# A minibinder against a Lactobacillaceae tail assembly chaperone

The starting design is a helical minibinder of 65 residues that lies against its target, a tail assembly chaperone from Lactobacillaceae, mainly through helices 3 and 4 and the loop joining them. Every structure and binding outcome here is a computational prediction, and none comes from an assay.

Target sequence, possibly one domain of the protein: MLKLDLRNKDGKVEHFQETFVPALKLIEGLKLTPENFPDLDESDWMEKNAEFMASCFEDKSVTKQRILDGVAAWDFNKVFNTFNQQLFGIDPKKVAASESAEKKH

Starting binder: MKIKLSKKVKKLIKFFQRKFPKEIEYILENAKNKEELIELFMEFSEDYPSKYGFALYQLLYFLQN

Backbone model:
């Protein structure tokens, strides 16, 4: 499940979520590397990352520009990292639980 | 390192070592298990340029799975 909190023009935080993201989006995300896009600078990457995040939401009000306007500059990396953790299913706690079960067995 | 890593994960780590040698060295020296390795790479992702975001999560995806 994806969650995204965006400030609107009135300064209020709107909460968006997506309960179904096609596996195709995971494949697309795995291809977004500097090796595949060698000429992009950091600002280009911020825009590309925001565009990809927006593309994962069926809610059409979640757009690239909405994300770039609604996330504080100092929070953008954190928001993008949280998005990636959700999309890729990264959970170190689940890995720890699996390792503990194997050790006890 | 005692943690078993696939060829794909090792290749991705080498990519990041070339770009961030001190930071990756710290992670590899201090992670005691796969959970800590993932946690340290996640912390690393918070402080580095957006262009490496998906590449780092590609690494994390294959490290976890």
């Amino acid at each position: 499940m994806l969650k995204l909190d965006l400030r609107n023009k009135d300064g209020k935080v709107e909460h968006f979520q997506e309960t179904f993201v096609p596996a195709l989006k995971l494949i697309e995300g795995l291809k977004l590397t500097p090796e595949n896009f060698p000429d992009l600078d950091e600002s280009d990457w911020m825009e590309k990352n925001a565009e990809f995040m927006a593309s994962c939401f069926e809610d059409k009000s979640v757009t690239k520009q909405r994300i770039l306007d609604g996330v504080a500059a100092w929070d953008f990396n954190k928001v993008f990292n949280t998005f990636n953790q959700q999309l890729f299913g990264i959970d170190p706690k689940k890995v720890a639980a699996s390792e503990s079960a194997e050790k006890k067995h | 390192m005692k943690i078993k890593l696939s060829k794909k994960v090792k290749k991705l780590i080498k990519f990041f070592q070339r770009k961030f040698p001190k930071e990756i060295e710290y992670i590899l020296e201090n992670a005691k298990n796969k959970e800590e390795l993932i946690e340290l790479f996640m912390e690393f992702s918070e402080d580095y340029p957006s262009k490496y975001g998906f590449a780092l999560y590609q690494l994390l995806y294959f490290l976890q799975n």

On binder helix 3, Lys34, Glu35, Ile38, Glu39 and Met42 cover the surface around target Pro92, while Ser45 hydrogen bonds to target Asn81. In the loop, Ser50 hydrogen bonds to target Glu42 and Asn49, and Lys51 rests on target Pro34 and Trp45. Helix 4 sets Phe54, Tyr57 and Tyr61 around target Phe88.

Each variant is built on the best design so far and compared with it. Swaps come in pairs, which limits what can be pinned on either one. Residues are the binder's unless marked as the target's.

## Helices 3 and 4 and the neighboring loops

The first variant swaps asparagine 33 to glutamine and phenylalanine 54 to lysine. Predicted binding is greatly reduced, and no reliable pose emerges. Asn33 only grazes target Glu99, whereas Phe54 sits in a largely nonpolar pocket that includes target Leu32, Phe52, Phe80 and Phe88. Burying a charge there is the likely problem.

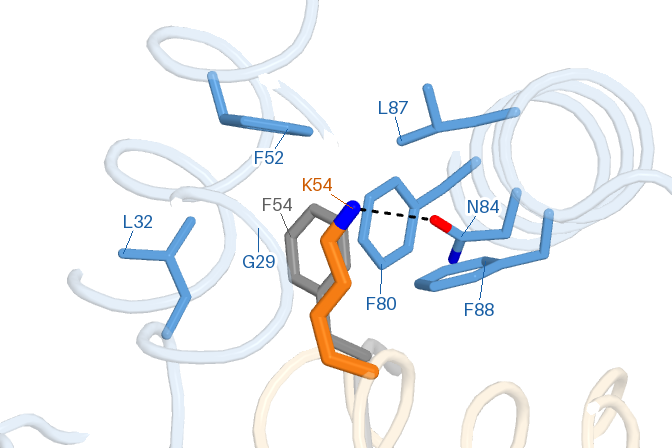
Phenylalanine 54 to lysine near target Leu32, Phe52, Phe80 and Phe88, with the old side chain gray, the new one orange and target residues blue. The close-ups each come from a single predicted structure, whose polar contacts are dashed; some don't hold up in repeat predictions, and the text doesn't count them.

Serine 45 to lysine with lysine 51 to leucine underperforms badly in silico. The model cannot place this binder with confidence. A long lysine may not fit where Ser45 bonds to target Asn81, and leucine lacks the reach and charge of Lys51 beside target Pro34 and Trp45. Either could be responsible.

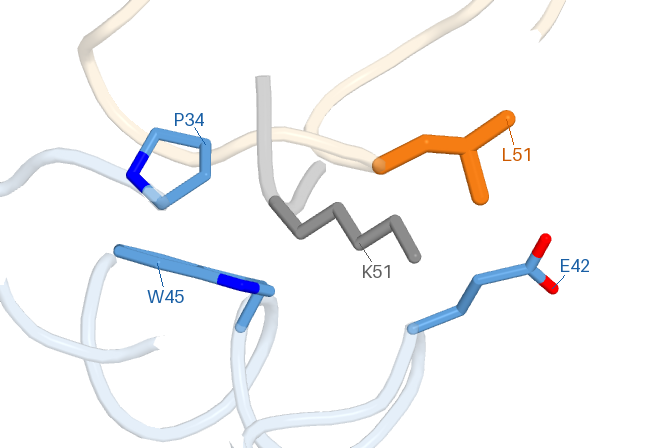
Lysine 51 to leucine beside target Pro34, Glu42 and Trp45.

With glutamate 46 to aspartate and alanine 55 to glutamate, predicted binding is essentially unchanged. Both positions start with only faint contact. Asp46 hydrogen bonds to target Asn77 and Asn81, and Glu55 leans on target Thr33, but Met42 leaves target Ile90 and Ser50 leaves target Trp45 and Met46. Gains and losses may cancel, and the starting design stays.

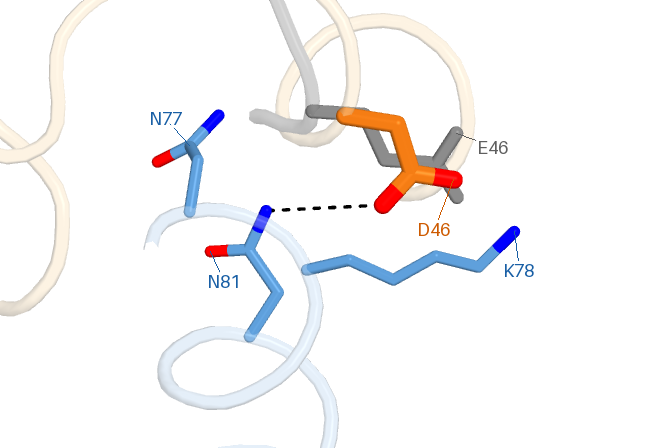
Glutamate 46 to aspartate near target Asn77, Lys78 and Asn81.

Tyrosine 48 to leucine plus tyrosine 57 to histidine also performs about the same in silico, and is not kept. Leu48 adds a backbone hydrogen bond to target Asn77. His57 retains the tyrosine's packing on target Asn81, Asn84, Gln85 and Phe88, but loses target Ile90 and the hydrogen bond to target Gln85. A smaller ring seems able to do much of the job here.

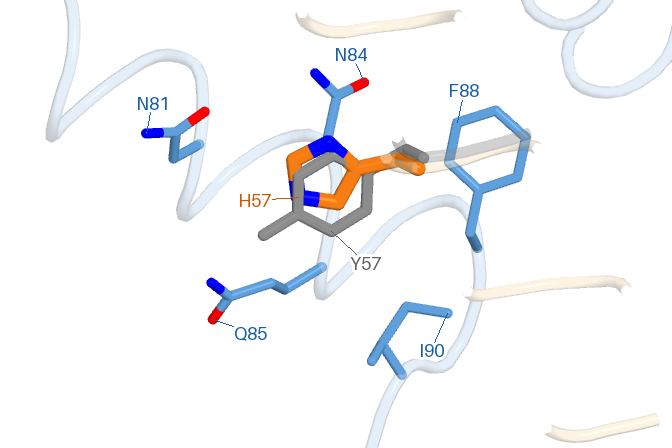
Tyrosine 57 to histidine among target Asn81, Asn84, Gln85, Phe88 and Ile90.

## Helix 3 and the rim near target Pro34

Glutamate 39 to lysine with tyrosine 48 to isoleucine outperforms the starting design in silico and becomes the best design so far. Lys39 lies on target Pro92 as the glutamate did, and position 48 still only brushes target Asn77, so direct contacts explain little. The loop does rearrange: Ser50 trades packing on target Trp45 and Met46 for target Phe80 and another hydrogen bond to target Asn49, while Lys51 gains a backbone hydrogen bond to target Glu42.

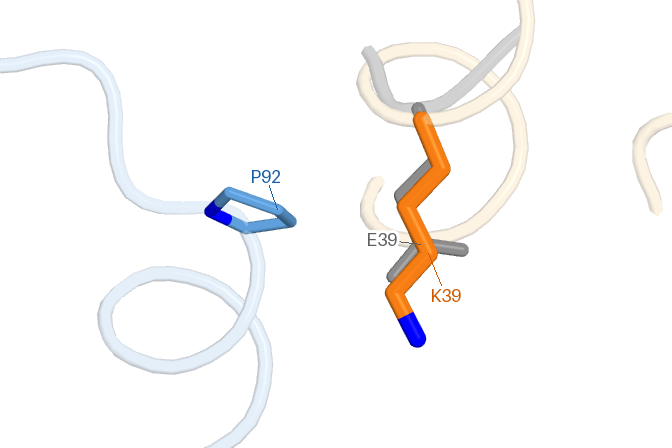
Glutamate 39 to lysine beside target Pro92.

Predicted binding is reduced by phenylalanine 15 to glutamate together with proline 49 to alanine. Position 49 stays in light contact with target Glu42, but Glu15 on helix 1 brings a negative charge close to target Glu35, suggesting repulsion. Helix 3 also loses contact with target Pro92, Val95 and Ala96 at its start.

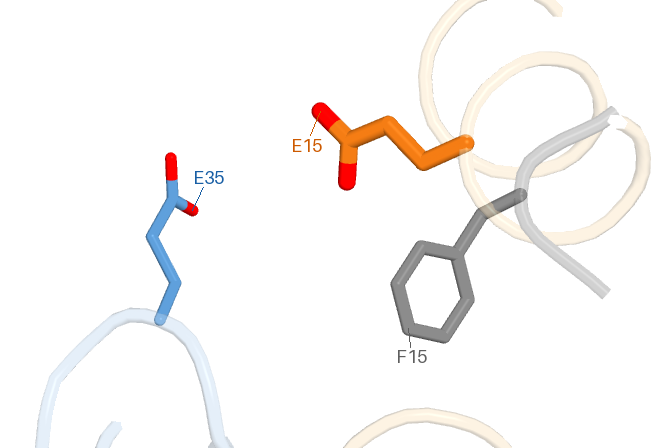
Phenylalanine 15 to glutamate next to target Glu35.

Swapping lysine 51 to tryptophan and tyrosine 52 to valine leaves predicted binding sharply reduced. Trp51 lies against target Glu42 without the lysine's backbone hydrogen bond or its packing on target Trp45, and Val52 falls short of target Pro34, which the tyrosine covered. The binder shifts. A new salt bridge from Lys11 to target Glu35 apparently cannot compensate.

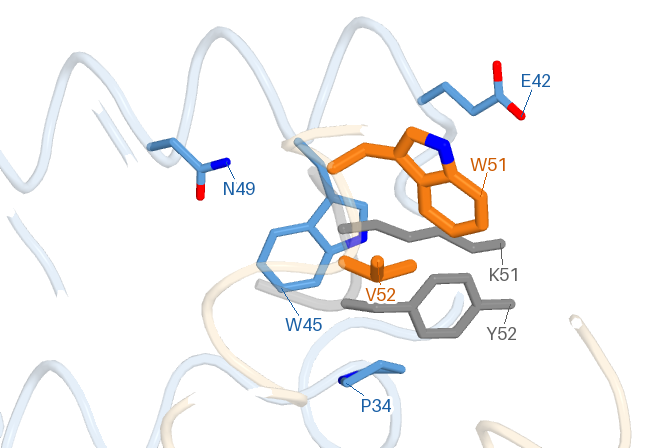
Lysine 51 to tryptophan and tyrosine 52 to valine near target Pro34, Glu42, Trp45 and Asn49.

A variant with methionine 42 to alanine and isoleucine 48 to valine underperforms by a wide margin in silico. It yields no dependable pose. Ile48 hardly meets the target, while Met42 spans target Gln85, Ile90 and Pro92. Alanine cannot fill that space, making it the likelier cause.

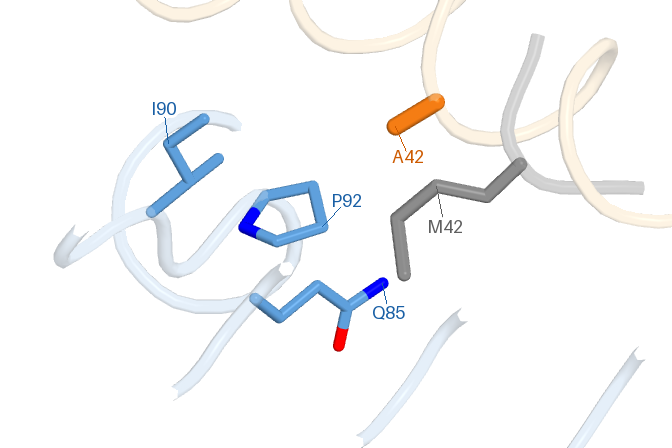
Methionine 42 to alanine facing target Gln85, Ile90 and Pro92.

## Helix 4 and the approach to it

Predicted binding is improved by glutamate 46 to glutamine and alanine 55 to valine, and both are carried forward. Gln46 removes a charge while remaining on the fringe of target Asn77 and Asn81. Val55 packs against target Thr33 and Pro34, where alanine made little contact. Glutamate also reached target Thr33 without a net gain, so a compact nonpolar group may suit this edge better, though the partner swaps differ.

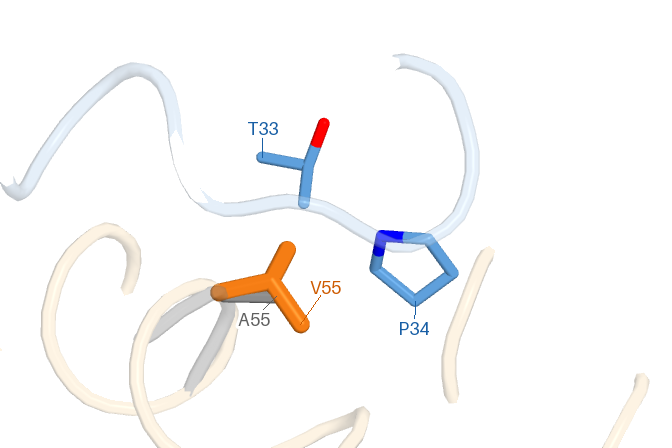
Alanine 55 to valine beside target Thr33 and Pro34.

Tyrosine 57 to serine with leucine 60 to valine heavily underperforms the best design so far in silico. Val60 still touches target Ile90. Ser57 hydrogen bonds to target Asn84 but gives up the tyrosine's packing on target Gln85 and Ile90, and the start of helix 3 loses contacts too. Since histidine was tolerated, losing the ring altogether is a plausible cause.

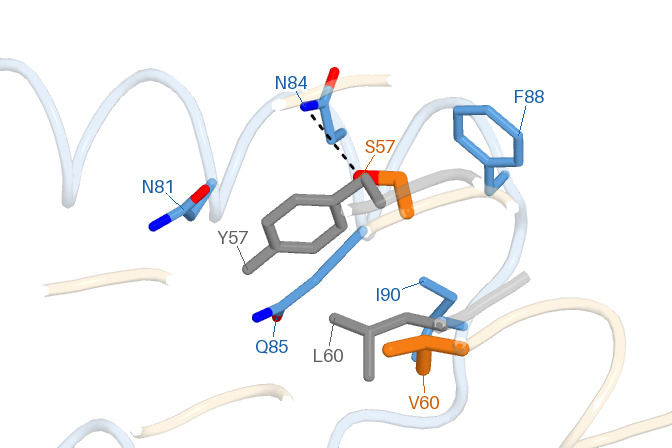
Tyrosine 57 to serine and leucine 60 to valine near target Asn84, Gln85, Phe88 and Ile90.

Next come proline 49 to glycine and phenylalanine 54 to glycine. Predicted binding is improved, making this the best design so far. Gly49 remains peripheral, and Gly54 abandons the phenylalanine's extensive packing, only skimming target Phe80 and Asn84. Elsewhere, Lys51 regains its backbone hydrogen bond to target Glu42, Tyr57 packs on target Asn81, and Gln58 bonds to the backbone of target Gly29.

Less bulk and a more flexible loop may let these neighbors settle better. The ring at 54 is dispensable in this setting, which suggests that the trouble with lysine was what it introduced.

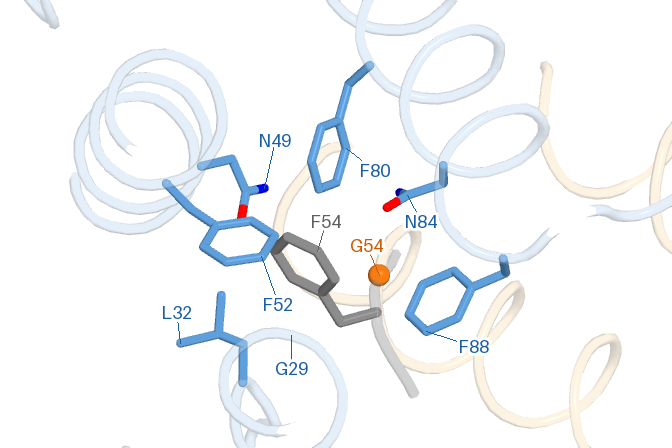
Phenylalanine 54 to glycine facing target Leu32, Phe52, Phe80, Asn84 and Phe88.

Serine 50 to asparagine with tyrosine 57 to histidine underperforms in silico. Asn50 keeps the serine's contacts, adds hydrogen bonds to target Glu42, Asn49 and Asn77, and touches target Phe76. However, His57 loses target Ile90, Ser45 loses a hydrogen bond to target Asn81, and Tyr61 leaves target Leu30. Histidine was in a neutral pair earlier, so the larger residue at 50 may be disturbing the fit, though the background has changed too.

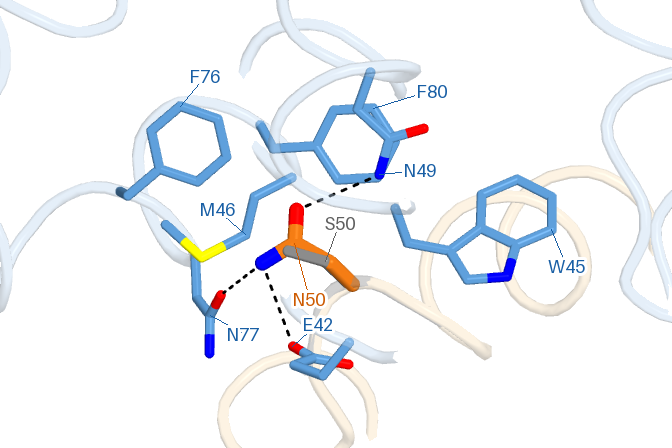
Serine 50 to asparagine among target Glu42, Trp45, Met46, Asn49, Phe76 and Asn77.

Leucine 56 to alanine and glutamine 58 to isoleucine leave predicted binding about level, and are not adopted. Neither residue at 56 has lasting contact with the target. Ile58 keeps the packing on target Leu30 but cannot form the glutamine's hydrogen bonds to the backbone of target Gly29 and Leu32. Those bonds appear replaceable, perhaps by nonpolar contact.

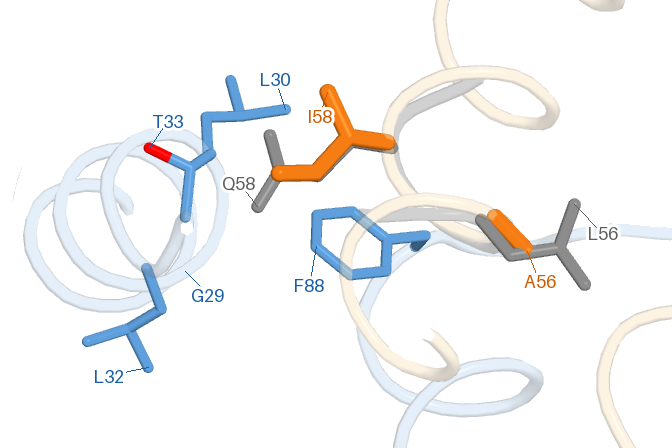
Glutamine 58 to isoleucine and leucine 56 to alanine, shown with target Gly29, Leu30 and Leu32.

## The connecting loop and the target Pro92 patch

With phenylalanine 15 to tyrosine and lysine 51 to methionine, predicted binding is reduced. Tyr15 now rests on target Glu35, and Met51 reproduces the lysine's contacts with target Pro34, Trp45 and Glu42. Nearby, Ser50 loses target Trp45 and Met46, and Tyr52 loses target Pro34. The missing positive charge near target Glu42 could matter, as it could with leucine and tryptophan at 51.

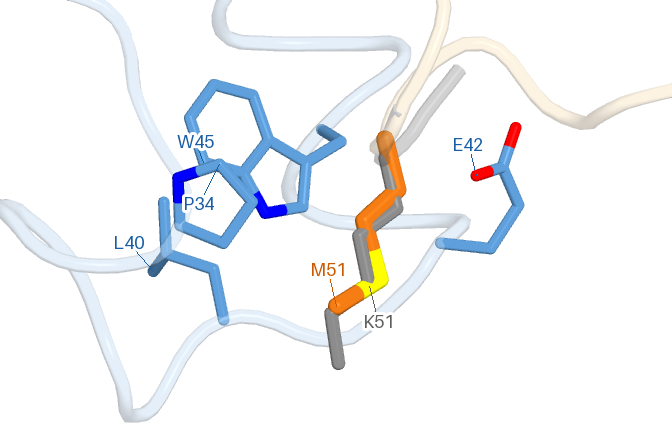
Lysine 51 to methionine near target Pro34, Leu40, Glu42 and Trp45.

The variant combining methionine 42 to phenylalanine and leucine 60 to valine underperforms in silico. Phe42 keeps the methionine's partners and adds target Val95, and Val60 stays on target Ile90. Yet Lys34 loses target Val95 and Glu99, and Glu35 loses target Pro92. The rigid ring may displace helix 3, but similar losses accompanied Val60 before, so the valine is also suspect.

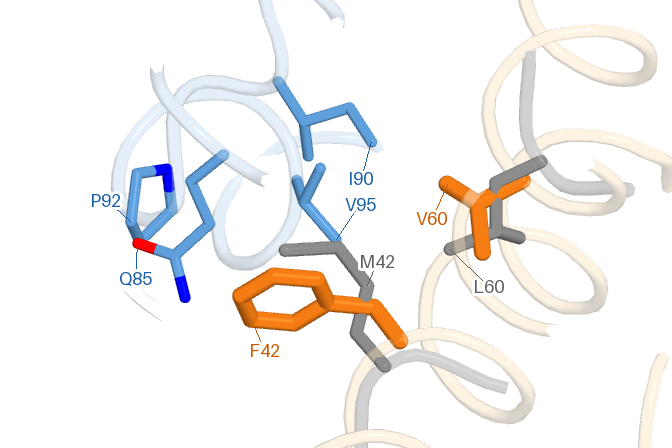
Methionine 42 to phenylalanine and leucine 60 to valine near target Gln85, Ile90, Pro92 and Val95, with the old binder laid onto the new pose.

Predicted binding is much reduced after swapping lysine 11 to arginine and serine 50 to valine. Position 11 has no stable target contact either way. Val50 preserves the backbone hydrogen bonds and adds packing on target Phe76, Asn77 and Phe80, while the start of helix 3 loses its hold on target Pro92, Val95 and Glu99. A branched side chain may wedge the loop at the expense of the distant end.

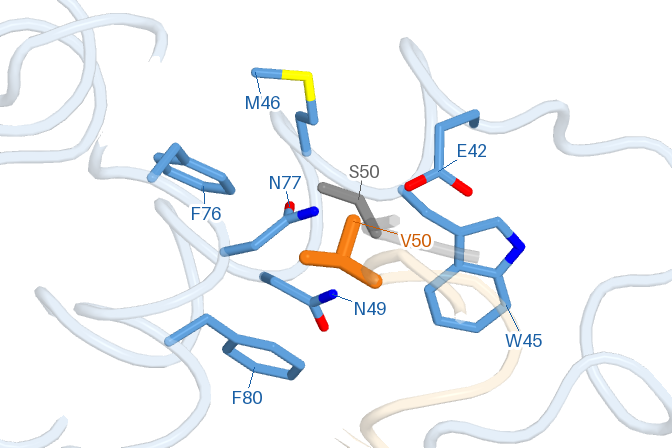
Serine 50 to valine among target Trp45, Met46, Phe76, Asn77 and Phe80.

Glutamine 46 to serine with glycine 49 to histidine underperforms the best design so far in silico. Ser46, like glutamine, just brushes target Asn81. His49 presses on target Glu42, and Ser50 loses its backbone hydrogen bond to that residue and its packing on target Trp45, moving toward target Phe76 and Asn77. A side chain at 49 may push the loop out of its preferred position.

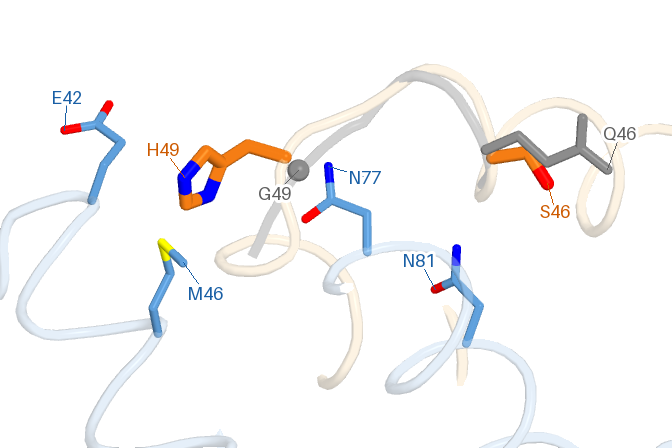
Glycine 49 to histidine and glutamine 46 to serine near target Glu42, Met46, Asn77 and Asn81.

For lysine 34 to glycine with serine 50 to aspartate, predicted binding is strongly reduced. Gly34 gives up the lysine's packing on target Val95 and Glu99 and its backbone hydrogen bond to the latter. Asp50 bonds to target Asn77 but puts a negative charge beside target Glu42, and Lys51 and Gln58 lose hydrogen bonds involving the backbone. Lost packing and repulsion could both contribute.

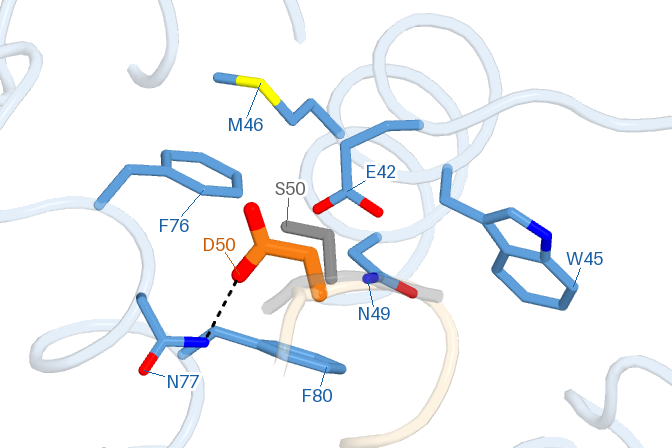
Serine 50 to aspartate near target Glu42, Trp45, Met46, Asn49 and Asn77.

## What this target wants

The best design overall carries six swaps: glutamate 39 to lysine, glutamate 46 to glutamine, tyrosine 48 to isoleucine, proline 49 to glycine, phenylalanine 54 to glycine and alanine 55 to valine. It far outperforms the starting design in silico, with a confidently predicted interface.

Final binder: MKIKLSKKVKKLIKFFQRKFPKEIEYILENAKNKEELIKLFMEFSQDIGSKYGGVLYQLLYFLQN

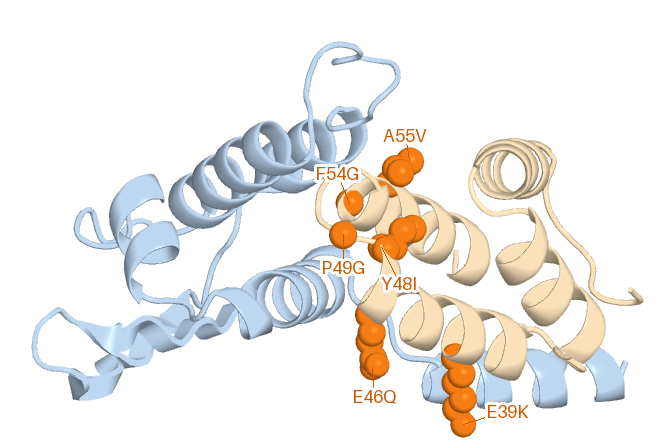
The whole final complex, with the target pale blue, the binder pale orange and side chains that differ from the start as orange spheres.

On helix 3, the predictions favor a flexible nonpolar Met42 against target Gln85, Ile90 and Pro92, with Lys34, Glu35, Ile38 and Lys39 covering the stretch from target Pro92 to Glu99. A small polar Ser45 suits target Asn81. In the loop, they favor glycine at 49, a small serine at 50 whose backbone bonds to target Glu42 and Asn49, and a long, positive Lys51.

On helix 4, they favor Tyr52 and Val55 over target Pro34, an aromatic ring at 57 against target Phe88, and leucine at 60 on target Ile90. Tyr61 and Phe62 cover target Leu30, and Gln64 bonds to the backbone of target Gly89 and Asp91. Glycine serves at 54, while 56 and 58 appear tolerant.

With the caution that no swap was tested alone, the predictions argue against a buried charge at 54, acidic residues facing target Glu35 or Glu42, extra bulk at 50, and stripping the side chains at 42 or 57. They favor keeping the loop and both helices seated together over adding contacts at any one spot.